# Fitting a nanobody to ribosomal protein uL22

Let's begin with an arginine. It sits on an exposed strand of the bacterial large ribosomal subunit protein uL22, where it offers a partner a positive charge, a long side chain to lean on, and a backbone to pair with.

Here is that target: MQVRALARGVRMSPQKARLVVDAIRGRAAVEALAFLDTSPKAASEVVAKILRSALANAANNFSLNTDGMVVVTATADKGPTLPRRFRPRARGQAGVIEKKTTHITVVVSNDIEPTRRGYKRKPA

And here is our starting nanobody: QVQLVESGGGSVQAGGSLRLSCAASGNLRDYYLLGWFRQAPGKEREGVAALNTRGGTTYYADSVKGRFTVSLDNAKNTVYLQMNSLKPEDTALYYCAALDFDIEYGPLNPKEYDYWGQGTQVTVSA

Predicted structure:
Amino acid sequence: MQVRALARGVRMSPQKARLVVDAIRGRAAVEALAFLDTSPKAASEVVAKILRSALANAANNFSLNTDGMVVVTATADKGPTLPRRFRPRARGQAGVIEKKTTHITVVVSNDIEPTRRGYKRKPA
Amino acid sequence: QVQLVESGGGSVQAGGSLRLSCAASGNLRDYYLLGWFRQAPGKEREGVAALNTRGGTTYYADSVKGRFTVSLDNAKNTVYLQMNSLKPEDTALYYCAALDFDIEYGPLNPKEYDYWGQGTQVTVSA
């Protein structure tokens, strides 16, 4: 059984978000949360919220035991750029600040064993 | 960083109506989710209603469906909660909250929201 959580419009660059989601792909959800909770990156806080949302969805809507769940999908895709902000300057030139956004998808599953980061998958 | 200020709370008899307002220091359209939450004494904070600012989708707790309506007035930069047919169990401190991204599961989960107002008291007498 696979259970998804999606967050749209997260205010960070896709590149920064991808570093975090790549680190949790294939890990046990419990281990992924521990990693995210100790990471100082702003993206880790948001990704942890999304992973917790997926686990809560699994527990609440599908009555699954979340203790064995594995992160099987973790992606960060470019979202829309938020409206430009203008920063006034003394010489009348406007400073432009573009706000990148990212769509983050996390899927957890109870039917796959963890592939542990950096390890070969063992056959059953 | 947005500052949220609720108003419109007060005392009302059962069956009555109130409209809560939440004003913001920043543009509310910059936030994907706007939500109303409440906390009765001795209870955990719970989701009441939420609105997605991009498509206008609304979410309601089962206990308030058909009685409460959440809306956003872009011109006034204010989110409203119209509360009709009030019951004594609706008595609580009501909070406005915002999230600067959309999340598929949990728009009524207070743990997902980052920005909060101070709350406004609603008291419904029998």

Numbering runs sequentially along each chain, without an antibody scheme. Our arginine is R8, and the site includes the target's neighboring residues from R4 to R11 and a helix bearing K49, S53 and N57. Every structure and binding effect here is computed, not measured. We compare each mutant with the reference, the best design so far.

## 1. D102F

In the binder's CDR3, D102 pairs backbones with target R8, rests against it and forms a salt bridge to it. With phenylalanine here, predicted binding is weaker. No reliable pose emerges, so the missing charge is only a possible explanation.

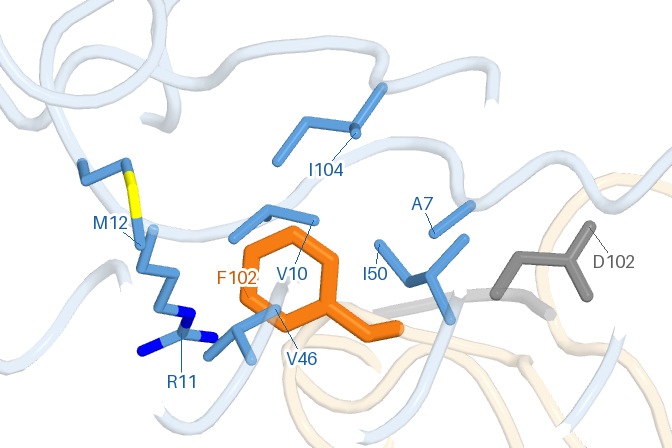
D102F is overlaid on the reference pose near target V10, R11 and V46, with the old side chain gray, the new one orange and target residues blue. Each close-up shows one of several predicted models, with close polar atoms joined by dashes; the description keeps to bonds found in a majority of the models.

## 2. D100Q/I103Y

Also in CDR3, D100 lies against target R11, while I103 grazes L6, A7, K49 and S53. The double mutant ranks lower, so we keep the starting design. Its placement is uncertain, and we cannot separate lost charge from added bulk.

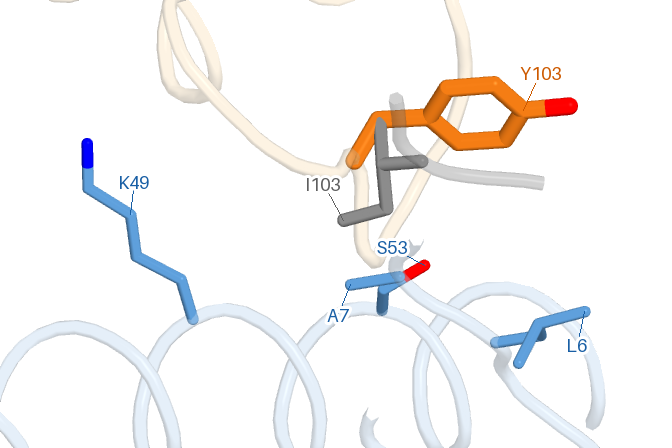
I103Y is overlaid on the reference pose beside target L6, A7, K49 and S53.

## 3. D102F/E112M

Now the substitution facing target R8 is combined with one at CDR3's E112, which has a backbone hydrogen bond to target K49. This mutant is far superior by the score and becomes the reference.

F102 keeps the backbone pairing and packing with R8, without the salt bridge. M112 keeps its hydrogen bond and also lies against K49. Since D102F alone underperforms, E112M makes the difference in this background, plausibly because methionine suits the hydrocarbon stem of lysine.

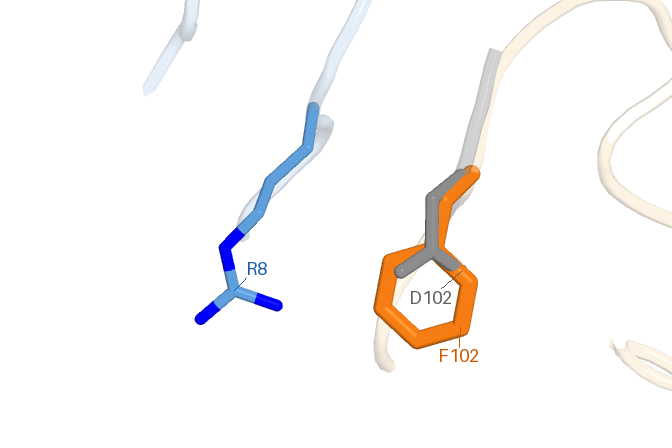
D102F is shown with target R8.

## 4. E104F/Y105H

Binder E104 forms a salt bridge with target R4 and meets L6 through packing and backbone hydrogen bonds. Its CDR3 neighbor Y105 leans on target N57 and has a backbone hydrogen bond to S53. Replacing both leaves predicted binding far weaker, with no dependable pose. Phenylalanine cannot make the salt bridge, but either substitution could be responsible.

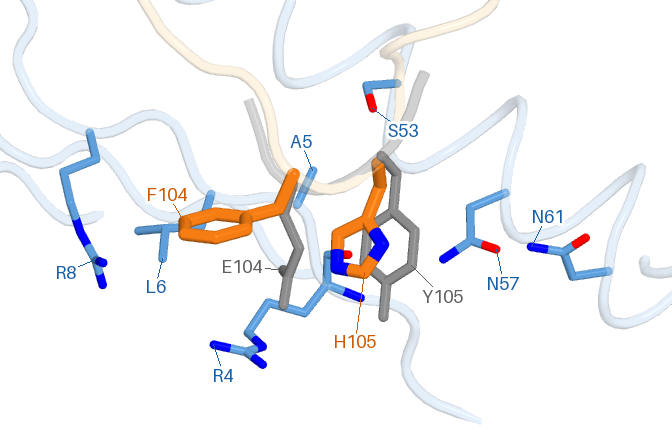
E104F/Y105H appears with target R4, L6, S53 and N57.

## 5. Y105T

What if only the tyrosine against target N57 changes, this time to threonine? The mutant underperforms in silico. T105 keeps the backbone hydrogen bond to target S53 and adds another bond to it, but the N57 packing disappears, as does binder I103's packing against S53. The extra hydrogen bond apparently cannot replace that surface contact.

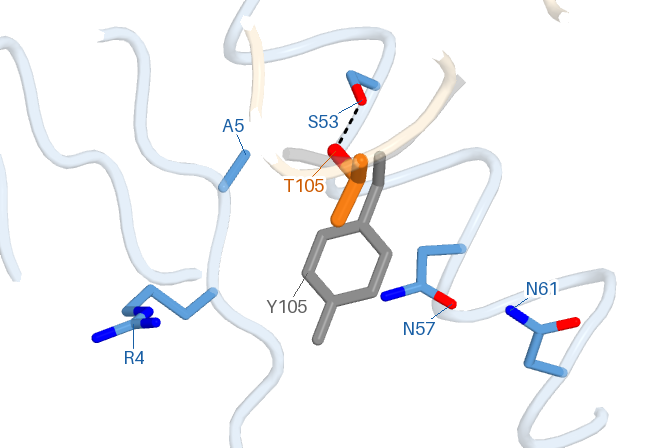
Y105T is shown near target S53, N57 and N61.

## 6. Y32L/Y105K

Here we replace two binder tyrosines: Y32 in CDR1, resting on target G9, and Y105, by S53 and N57. The result is inferior by the score. L32 only brushes target R8 and G9, and K105 hardly reaches R4 and N57. Binder I103 also loses its S53 packing, and E104 a hydrogen bond to L6. Both rings may help seat the loops, though this pair cannot tell us how much each matters.

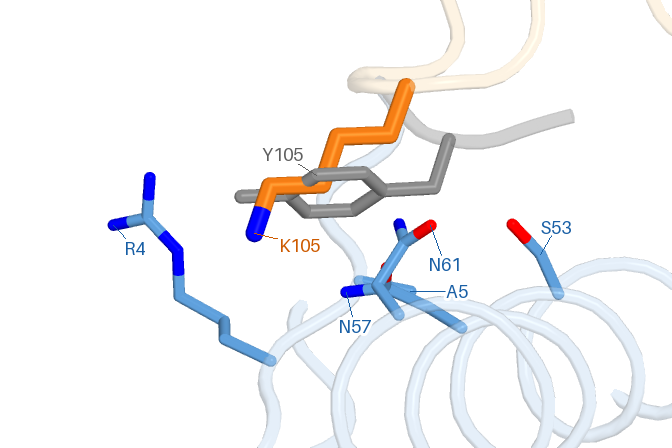
Y105K is shown near target R4, S53 and N57.

## 7. D114E

D114 in CDR3 forms a salt bridge with target K49 while sitting near the target's negatively charged E45. Glutamate keeps the charge and adds a methylene. It ranks far lower. Without a trustworthy pose, we can only infer that the acid's reach matters between an attractive neighbor and a repulsive one.

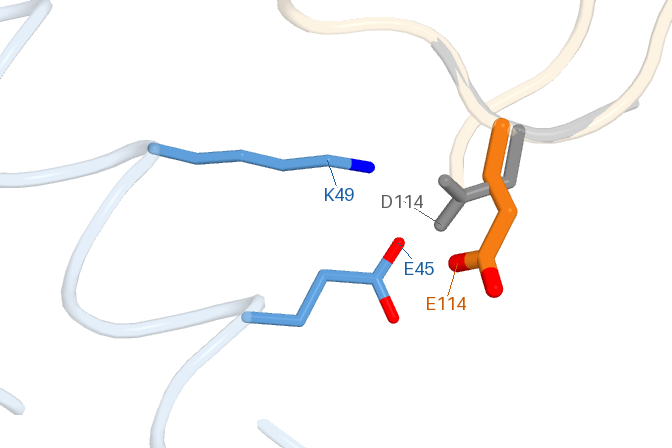
D114E appears with target E45 and K49.

## 8. G55D

Over in CDR2, G55 makes no consistent contact with the target. With aspartate there, predicted binding is stronger, and we carry this mutant forward as the reference.

D55 has no lasting contact either. Elsewhere, binder I103 gains packing against target K49, and the backbone hydrogen bond to S53 passes from binder Y105 to E104. An effect on loop shape or attraction to this basic site is conceivable, but the contacts don't establish a cause.

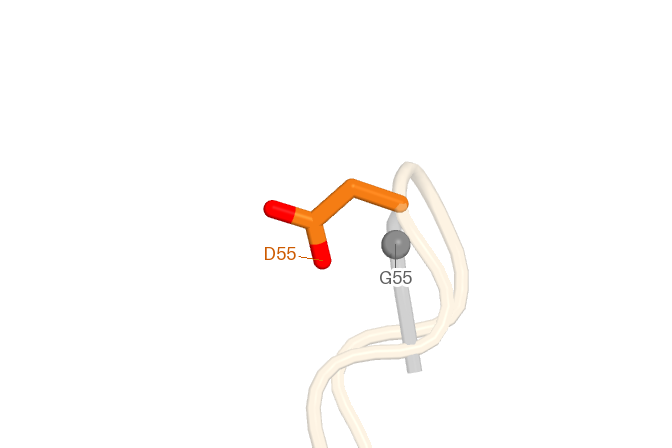
G55D is shown with no target residue close enough to draw.

## 9. D114A

We return to the aspartate between target K49 and E45 and trim it to alanine. This mutant is far inferior by the score, and no pose is convincing. Alanine removes both the repulsion and the salt bridge. Together with D114E, that suggests the position needs a negative charge at aspartate's length.

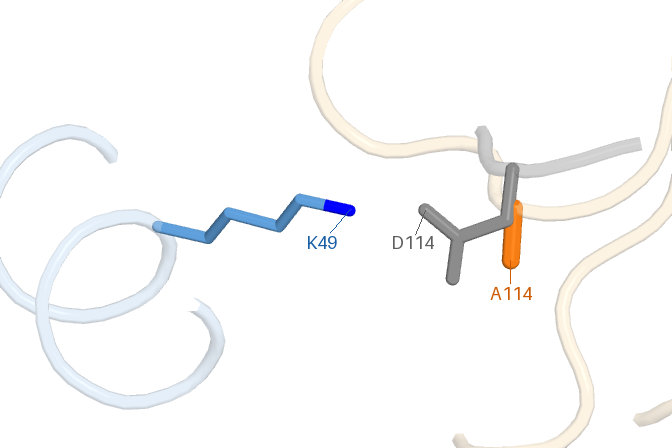
D114A is shown beside target K49.

## 10. F102D

Binder F102 lies along target R8 and pairs with its backbone. Restoring the original aspartate makes predicted binding weaker. D102 keeps the backbone pairing, but neither packs against R8 nor recovers the salt bridge, and neighboring CDR3 contacts shift.

Recall that aspartate outperforms phenylalanine in the starting design. The preference seems to depend on the surrounding binder, which now carries M112 and D55.

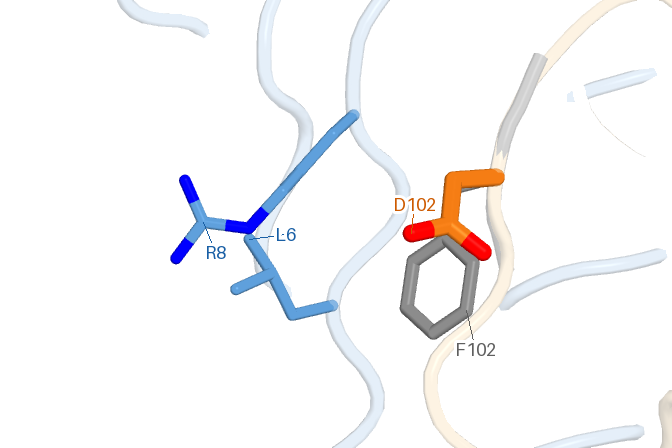
F102D appears with target L6 and R8.

## 11. Y113L

Y113 in CDR3 makes only glancing contact with target K49. Change it to leucine, and the design ranks far lower. L113 has no steady partner on the target, and the S53 hydrogen bond moves from binder E104 back to Y105. These small changes don't explain so large a drop; perhaps the ring supports the loop's shape.

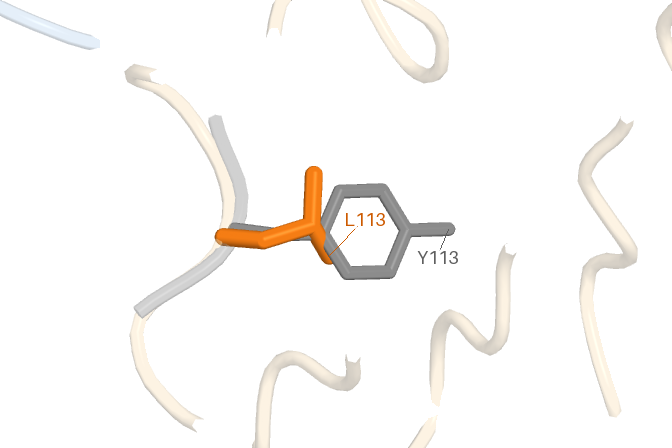
Y113L is shown without target residues, none being near enough to draw.

## 12. F101W/Y113E

Binder F101 nestles against target A7, V10 and V46, a hydrophobic patch between strand and helix. We enlarge it and put an acid in place of Y113, which skims K49. The pair underperforms by a wide margin in silico and cannot be placed with confidence. Tryptophan may crowd the patch, but losing Y113 could be enough, given Y113L.

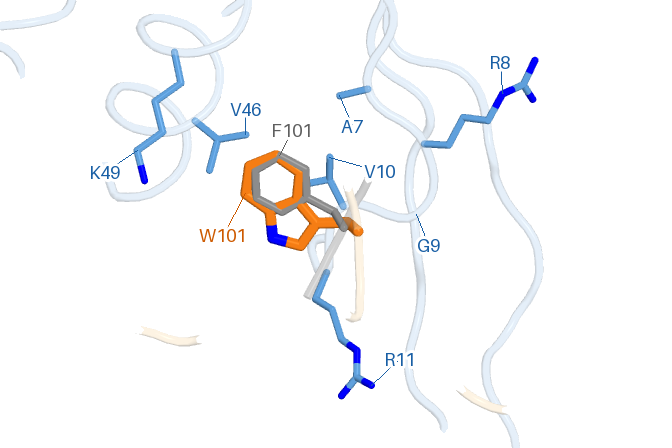
F101W is shown among target A7, V10, V46 and K49.

## 13. Y32L

This time Y32, which rests on target R8 in the current reference, becomes leucine on its own. Predicted binding is much weaker. L32 scarcely meets target R8 and G9, while binder D100 and I103 lose their packing against R11 and K49, respectively. The CDR1 ring probably both covers the strand and helps position CDR3.

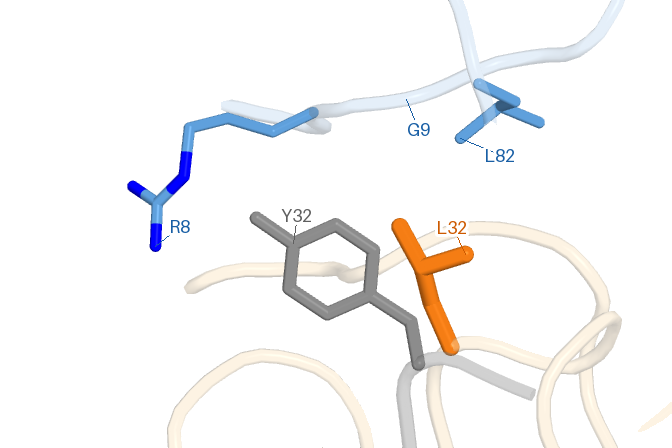
Y32L appears with target R8, G9 and L82.

## 14. D30F

D30 in CDR1 has a backbone hydrogen bond to target R11 and a salt bridge with R85. The phenylalanine mutant ranks about level with the reference, which we keep. The backbone bond survives, the salt bridge goes, and binder I103 gains packing against target A7. That bridge may contribute little, or its loss may be offset.

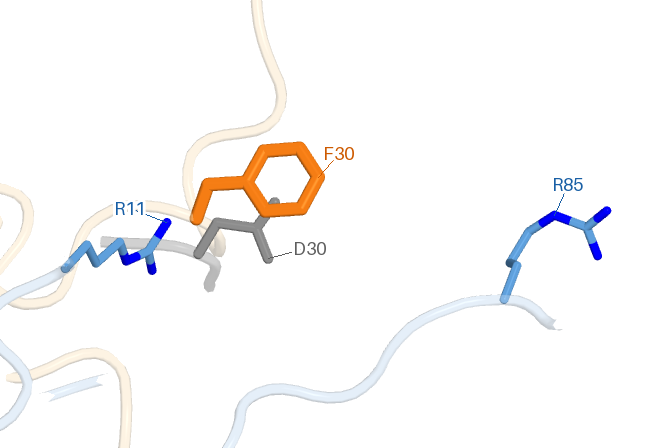
D30F is shown with target R11 and R85.

## 15. I103V

Binder I103 now sits against K49, I50 and S53 on the target helix. Valine is one carbon smaller, and by the score it is far inferior. V103 makes only faint contact with target L6, A7 and S53, suggesting that isoleucine's extra length is needed to reach the helix.

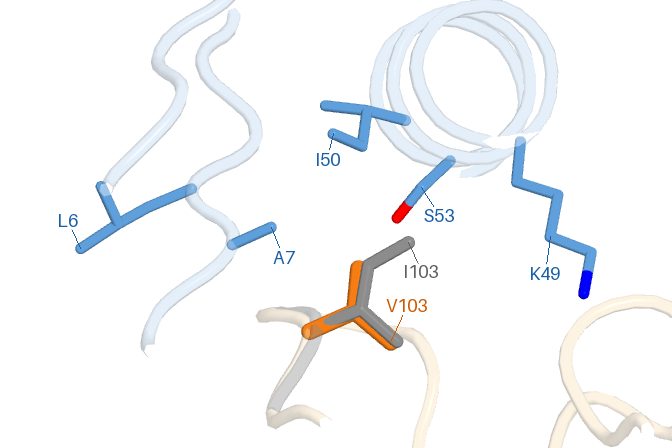
I103V appears among target L6, A7, K49, I50 and S53.

## 16. R54V

In CDR2, R54 places its positive charge near target R11. Valine removes that like-charge pairing, and the mutant ranks far lower. V54 has no persistent target contact; binder M112 gains packing against target R52, and the S53 hydrogen bond shifts to Y105. The contacts don't account for the loss, so an apparent repulsion is not sufficient reason to remove a residue.

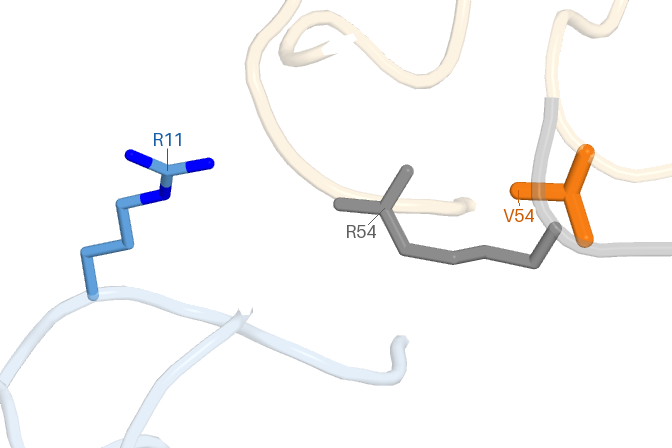
R54V is shown near target R11.

## What this target wants from a binder

The best design overall is mutant 8, carrying G55D/D102F/E112M. It ranks far higher than the start, and its predicted interface is moderately confident.

Here is its sequence: QVQLVESGGGSVQAGGSLRLSCAASGNLRDYYLLGWFRQAPGKEREGVAALNTRDGTTYYADSVKGRFTVSLDNAKNTVYLQMNSLKPEDTALYYCAALDFFIEYGPLNPKMYDYWGQGTQVTVSA

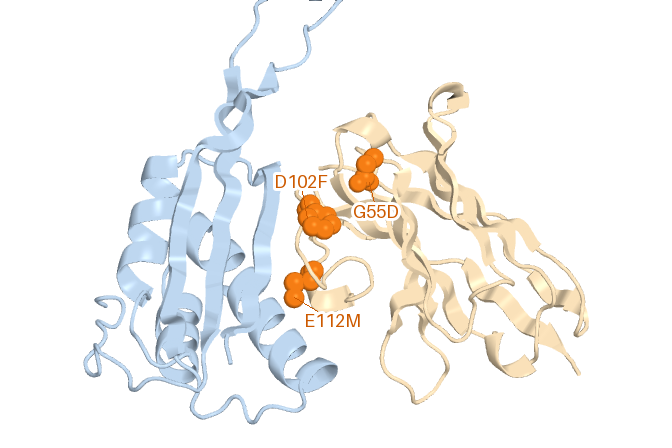
The final complex shows the target in pale blue and the binder in pale orange, with the G55D/D102F/E112M side chains as orange spheres.

The predictions favor a CDR3 that pairs with the target strand while covering the helix beside it. On the strand, binder positions 102 and 104 pair backbones with R8 and L6, and the acid at 104 meets R4. Binder F101 covers the hydrophobic patch, although no mutant tests it alone.

Along the helix, they favor isoleucine's reach at binder position 103, a tyrosine ring at 105 against target N57, and both a flexible, nonpolar methionine at 112 and a short acid at 114 for target K49. Phenylalanine is preferred at 102 with M112 and D55 present, but not in the starting background. Around this core, the predictions favor keeping binder Y32, R54, D55 and Y113, even though direct contacts explain only the first. Position 30 accepts either aspartate or phenylalanine.

For stronger predicted binding, avoid shortening I103, trading the tyrosines at 32, 105 or 113 for smaller side chains, lengthening or removing the acid at 114, or assuming that a residue is dispensable because it makes little contact.